Side-chain swaps in a minibinder for an AAA family ATPase

The target is an AAA family ATPase from Parasutterella.

Target sequence: MNIVVANTKGGTGKTTTAVQLALYLTGIGKKVLLVDADIQGSAFKALAERGKLEIEPIQPCAFLPDPVQLRTQIKAYQADYDHIIIDSGGRAGSHLVASILSSEVLLVPITPSAVDASALGDLKAIITDAREVFGAEFKALSFISMADVSGSDNFLTEKRIRRSGFLEFLDTSLGKRKAFRNATALGVGVYEMKNPDSKACNEIRRLAQAIFTSDEEKQNS

Starting binder sequence: MYRRKKPDKHVYKLKVELTNPEKTLSIEFRSLASVEEAIEKAKEFMKALIDQGESGTWTVTIEKI

Predicted structure:
Amino acid sequence: MNIVVANTKGGTGKTTTAVQLALYLTGIGKKVLLVDADIQGSAFKALAERGKLEIEPIQPCAFLPDPVQLRTQIKAYQADYDHIIIDSGGRAGSHLVASILSSEVLLVPITPSAVDASALGDLKAIITDAREVFGAEFKALSFISMADVSGSDNFLTEKRIRRSGFLEFLDTSLGKRKAFRNATALGVGVYEMKNPDSKACNEIRRLAQAIFTSDEEKQNS
Amino acid sequence: MYRRKKPDKHVYKLKVELTNPEKTLSIEFRSLASVEEAIEKAKEFMKALIDQGESGTWTVTIEKI
Repeated sequence: MNIVVANTKGGTGKTTTAVQLALYLTGIGKKVLLVDADIQGSAFKALAERGKLEIEPIQPCAFLPDPVQLRTQIKAYQADYDHIIIDSGGRAGSHLVASILSSEVLLVPITPSAVDASALGDLKAIITDAREVFGAEFKALSFISMADVSGSDNFLTEKRIRRSGFLEFLDTSLGKRKAFRNATALGVGVYEMKNPDSKACNEIRRLAQAIFTSDEEKQNS
Repeated sequence: MYRRKKPDKHVYKLKVELTNPEKTLSIEFRSLASVEEAIEKAKEFMKALIDQGESGTWTVTIEKI
């Protein structure tokens, strides 16, 4: 299953989410390719830092910011991997549509401060174009990123997502934690840090389980 | 807490470019496990573009890190 991590609004934890999901899945024995489709190359740079640490497992990362080639190249590589995780390029609709066309899941990290109705409207328009103009078939999933520790803003944000009617809300979040920032800057998973933050580790595990675990597996546990 | 282990193996980066008068198309990989894997990734990129009818000058760079 291929996933694109994206939002039309910047600063939503897109790169952190993509890097931490890829490293979590690799750490549990999946064959994962991380694709940096963002011209800024933040995920690709983070994985360069991992290379300097000389640690296992090795995490392959490709840099492919050209939206024209993205779908073709993902299709060429998908047989080699259990999962391809795409850190979506730019905030422009063309990059997002190209990434969506390469994936079964669109994962949208939303911060509690990202409650602007126009931001959700922009994303809805792009999803609509992907489905109606390009015939894309995918799940659109969302979760709260950089959740406030004590936050009433988390609840308000959840309500707005559910009212939007075009995103499925995952009842799990990534907290606003130094652990995510510090680990991602080194290109390591939060569980790979010397003194792991147990809350961060549980949050990435629960997010991955919500995305990749079948409904039958959830019901049977 | 995870045990970190120095790999016995080197890691490799790959860059593949196709250049013609109209465009440059490229991909870069980091953290490939072998030269053999890097060559295979290069062949997959090249085949995909050749099948689309692209032509030009190919450059393939594999570096040990």

Every structure and every effect described here is computed, not measured.

What happens if the starting binder takes P7H and Q52S together? Its loop residue P7 has no stable partner, while Q52, on its helix, hydrogen-bonds to target T72 and rests against it.

Result: The pair is predicted to be harmless, and the start remains the working design. Neither new residue keeps a steady contact, which suggests that the link to target T72 is dispensable.

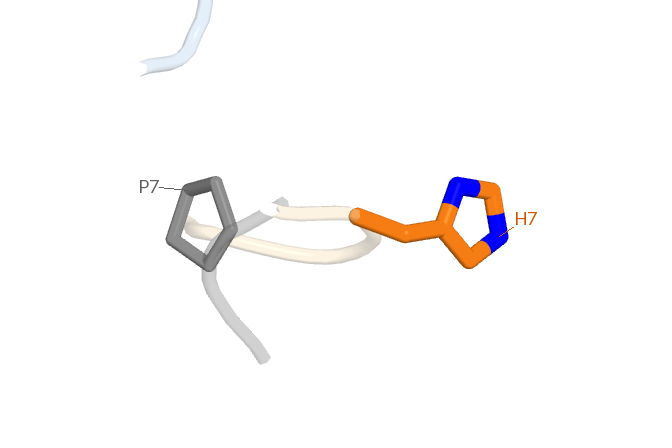
P7H is shown with the old side chain gray and the new one orange; target residues, blue in close-ups, are too distant to appear. Only one of the repeated predictions is pictured each time, with dashes for its possible hydrogen bonds; the description keeps to bonds found in a majority of the models.

What does K5L do? The binder's K5 sits in a loop and leans on target E56.

Result: This swap is predicted to strengthen binding greatly, and it enters the working design. L5 lies against target E54, I55, E56 and I58 and forms a backbone hydrogen bond with E54. Binder M1 also gains backbone bonds to target E192 and M193. Leucine probably anchors the binder's opening stretch by nestling against the two nonpolar isoleucines.

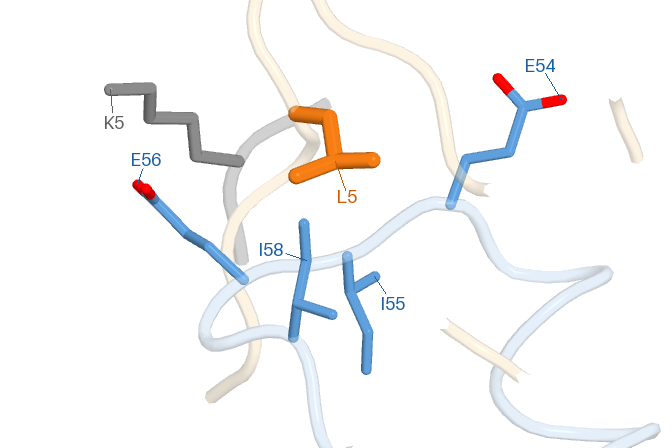
K5L is shown beside target E54, I55, E56 and I58.

How does F45H fare? On the binder's helix, F45 touches target Q73, and its backbone hydrogen-bonds to target Y77.

Result: The predicted loss is large, so F45 stays. H45 hydrogen-bonds to both target residues, but contacts vanish elsewhere, including that of binder I27 with target A62. The new bonds may not repay the cost of taking a polar ring out of water.

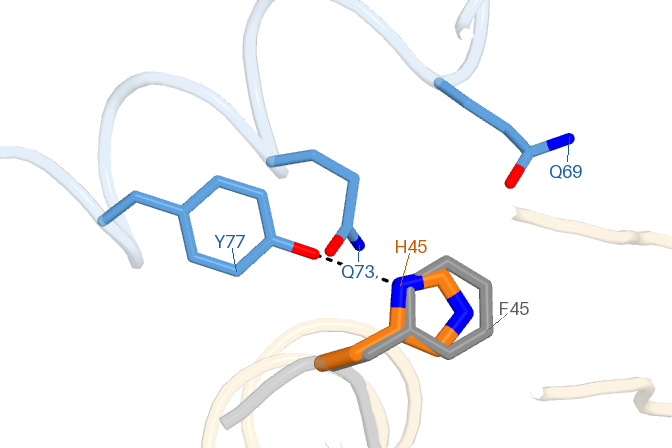
F45H appears with target Q69, Q73 and Y77.

What if the binder's second strand takes L25H and I27D? L25 meets target Q69, and I27 sits against target A62, L64 and Y77.

Result: The calculation strongly disfavors this step, and it is dropped. The binder cannot be placed reliably, so its new contacts are unknown. Putting a charge on a largely nonpolar patch is a plausible cause, though the two swaps cannot be separated.

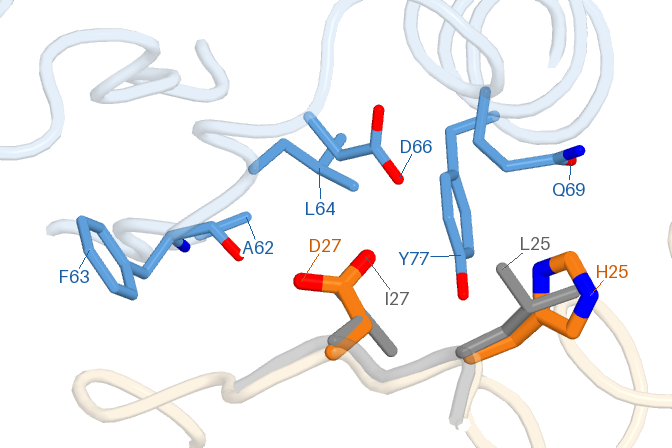
L25H and I27D are overlaid on the earlier pose near target A62, L64, Q69 and Y77.

What follows from F29I with K41I? The binder's strand residue F29 touches target L33, A62 and Y77. Its helix residue K41 contacts target Y77 and Y81 and forms a salt bridge with D80.

Result: Together they are predicted to weaken binding severely, and neither is kept. No dependable arrangement emerges. Losing the broad ring, the salt bridge or both could be responsible.

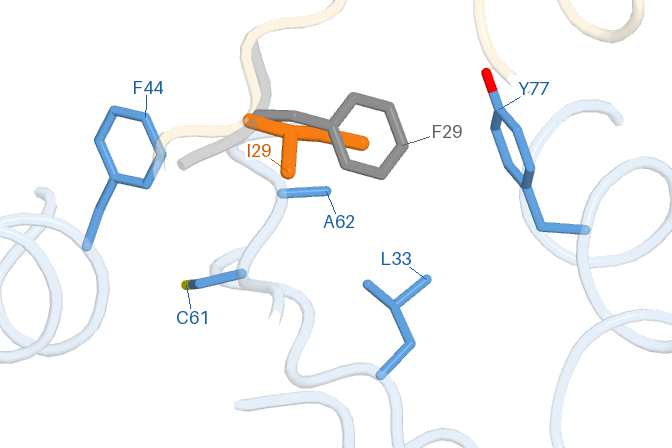
F29I is overlaid on the earlier pose near target L33, A62 and Y77.

How about L25Y with E37A? Binder L25 rests on target Q69, while E37, on the binder's helix, only grazes target Y81.

Result: This step is predicted to be very harmful and is set aside. Y25 still meets Q69, A37 has no lasting contact, and binder Q52 trades its packing on target T72 for a hydrogen bond to Q69. These modest shifts do not explain so large an effect.

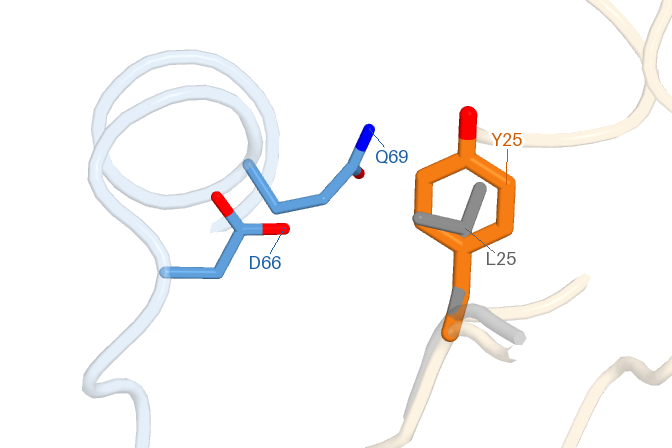
L25Y is shown with target D66 and Q69.

What does the exchange of isomers L5I bring? In the binder's loop, L5 touches target E54, I55, E56 and I58.

Result: It is predicted to diminish binding, so leucine stays. I5 keeps the backbone bond to target E54 but no longer reaches E56 or I58, and binder M1 and Y2 each lose a backbone bond. Branching closer to the backbone probably fits this surface less well.

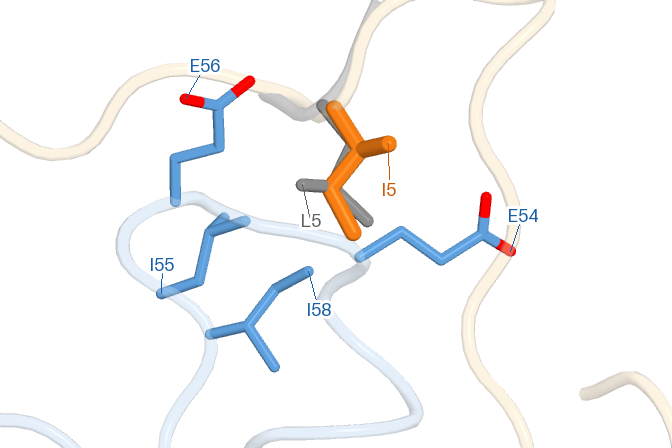
L5I appears beside target E54, I55, E56 and I58.

What comes of S31N? On the binder's second strand, S31 only brushes target L47, G51, I58, Q59 and P60.

Result: The swap is predicted to boost binding and joins the working design. N31 hydrogen-bonds to the backbone of target L47 and Q59, and binder I65 gains contact with target G51. The longer amide side chain seems to span a gap that serine cannot.

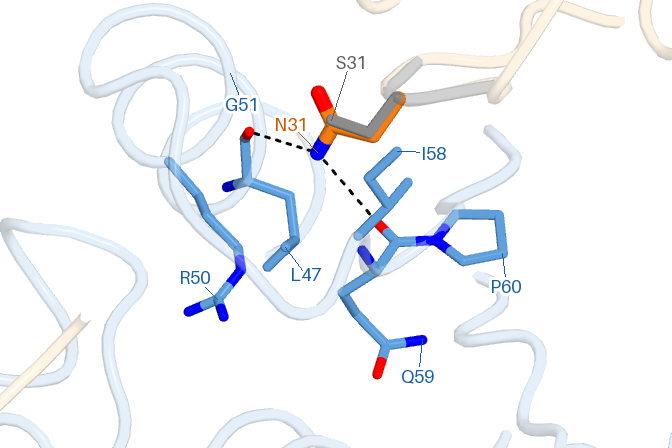
S31N is shown among target L47, G51, I58, Q59 and P60.

Where do L25K and E44M lead? Binder L25 lies against target Q69, and E44, on the binder's helix, touches target Y77 close to the like charge of D80.

Result: They bring a large predicted loss and are discarded. The binder's placement is too uncertain to read contacts. Each step replacing L25 has fared badly, which casts suspicion on that position, but each also carries a second swap.

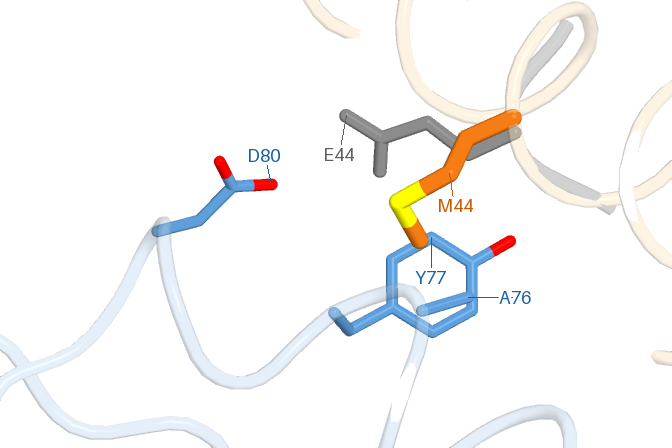
E44M is overlaid on the earlier pose near target A76, Y77 and D80.

What is the effect of E28F? This binder strand position touches target F44 and pairs its backbone with that of target F63.

Result: Predicted binding is essentially unchanged, and E28 stays. F28 keeps both contacts and adds packing against F63. The backbone pairing, available to either residue, may matter more than the side chain.

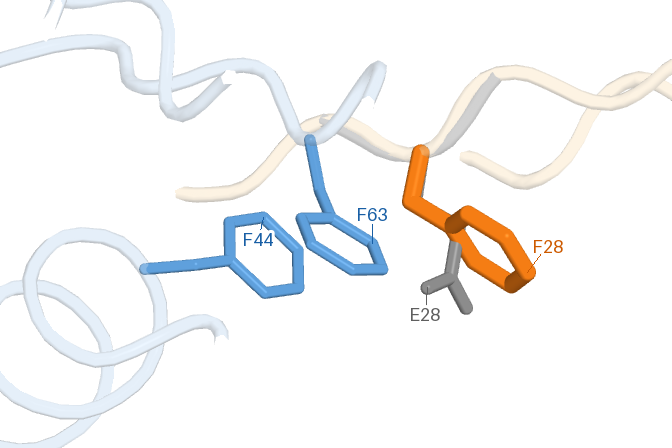
E28F appears with target F44 and F63.

What if L5K returns lysine to the binder's loop, now that N31 is present? L5 still lies along target E54, I55, E56 and I58.

Result: The reversal is disfavored by the calculation, and L5 is retained. K5 only skims target E54 and I55, and the backbone bond to E54 is gone. Binder K6 gains a salt bridge to target E56, apparently too little to replace leucine's nonpolar fit.

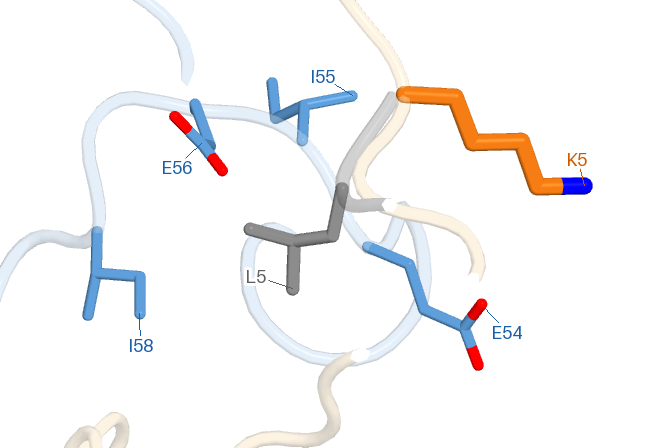
L5K is shown beside target E54, I55, E56 and I58.

How does the binder's strand respond to E28R with R30K? E28 and R30 pair their backbones with target F63 and C61, respectively, and both touch target F44. R30 also meets target A48 and hydrogen-bonds to the F44 backbone.

Result: The step is predicted to diminish binding sharply and is not carried forward. No trustworthy pose is found. Lysine may lack arginine's reach and flat packing surface, or the charge reversal at 28 may be at fault.

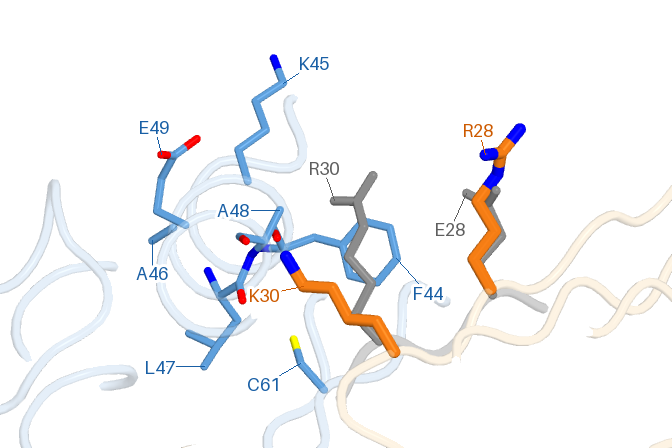
E28R and R30K are overlaid on the earlier pose near target F44, K45, A48 and C61.

What about F45L with A48Q, both on the binder's helix? F45 contacts target Q73 and Y77, while binder A48 scarcely reaches target T72, Q73 and A76.

Result: The pair is predicted to be harmful and is left out. L45 still touches Q73, and Q48 settles against T72 and A76, but binder L25 loses target Q69 and binder I27 loses target Y77. The altered helix may unsettle the neighboring strand, though neither swap can be singled out.

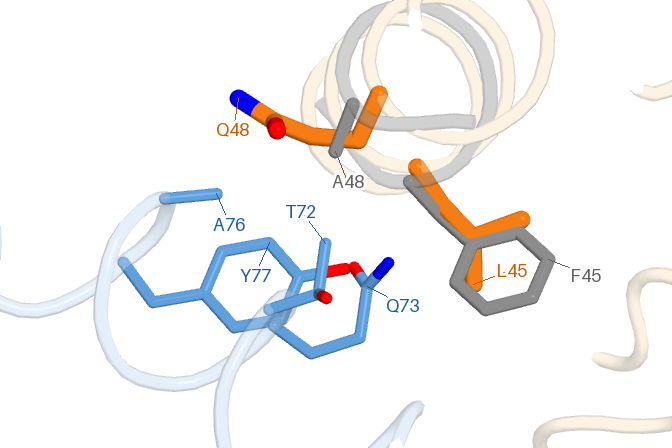
F45L and A48Q appear with target T72, Q73, A76 and Y77.

What happens when Y2F removes a hydroxyl from the binder's loop? Y2 rests on target I55, V188 and E192.

Result: The calculation is indifferent, so Y2 remains. F2 holds the same partners and adds target L53, suggesting that the ring does the work here.

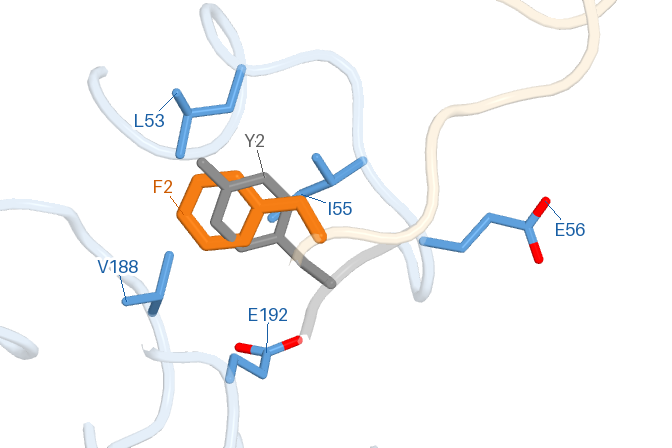
Y2F is shown among target L53, I55, V188 and E192.

What do V11L and E44K do together? The binder's loop residue V11 touches target G51 and I58, and its E44 lies on target Y77 near D80.

Result: They are predicted to be helpful, and both enter the working design. L11 keeps valine's partners, while K44 stays on Y77 and forms a salt bridge with D80. Turning repulsion into attraction is a likely contribution, although neither swap is tested alone.

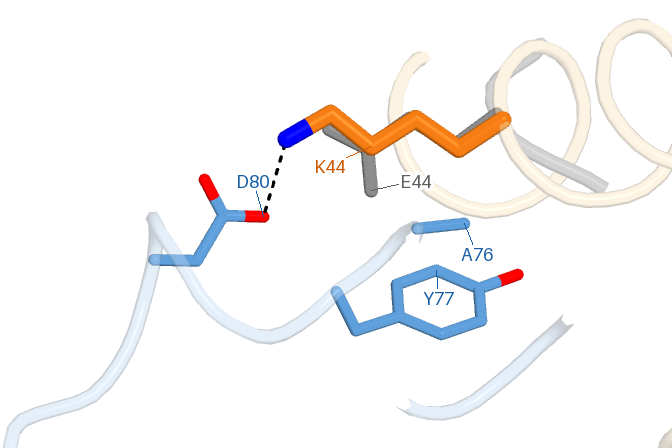
E44K appears beside target A76, Y77 and D80.

How do E28M and F45V fare? Binder E28 now lies against target F44 and F63, and binder F45 contacts target Q73 and Y77.

Result: There is no clear predicted gain or loss, and the working design stands. M28 preserves glutamate's contacts, and the V45 backbone hydrogen-bonds to target Q73. Unless the swaps offset each other, position 45 can apparently do without an aromatic ring.

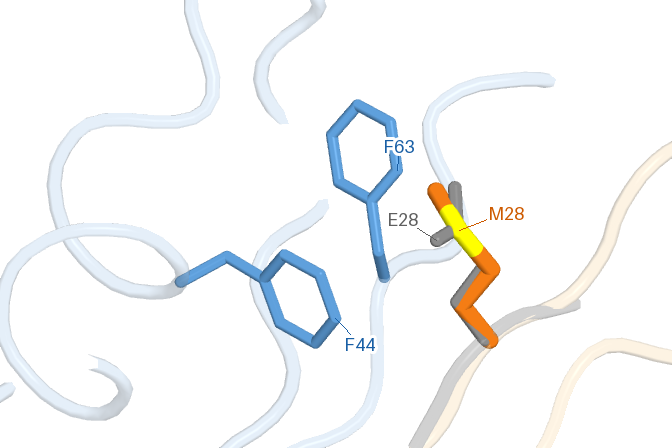
E28M is shown with target F44 and F63.

The best design of the series carries K5L, V11L, S31N and E44K, a large predicted gain over the start.

Its sequence: MYRRLKPDKHLYKLKVELTNPEKTLSIEFRNLASVEEAIEKAKKFMKALIDQGESGTWTVTIEKI

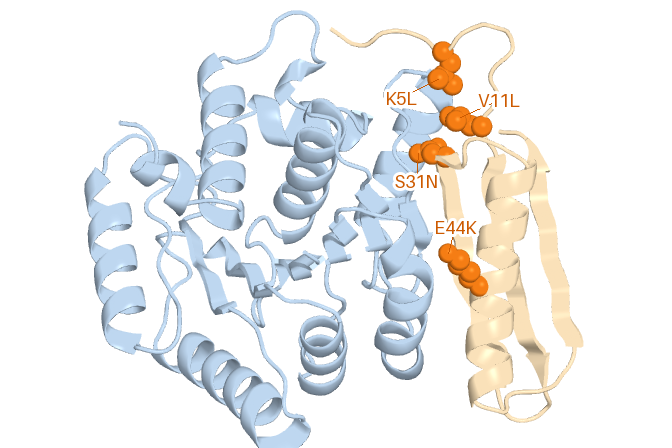
The whole final complex shows the target in pale blue and the binder in pale orange, with side chains that differ from the start as orange spheres.

What, then, does this target want from a binder? The predictions favor a strand whose positions 28 and 30 pair with the backbone of target F63 and C61, with nonpolar I27 and F29 covering target L33, A62, L64 and Y77. They favor asparagine at binder position 31 to reach the target's backbone, and leucine at 5 against target I55 and I58. On the binder's helix, the preferred design has lysines at 41 and 44 facing target D80, the latter arriving together with L11.

There is latitude at binder position 2, which accepts tyrosine or phenylalanine, and at 28, which accepts glutamate, phenylalanine and apparently methionine. The predictions disfavor lysine or isoleucine at 5 and histidine at 45, where phenylalanine remains a sound choice. On the less certain evidence of paired swaps, they also favor avoiding charge at 27 and leaving binder L25, F29, R30 and K41 in place.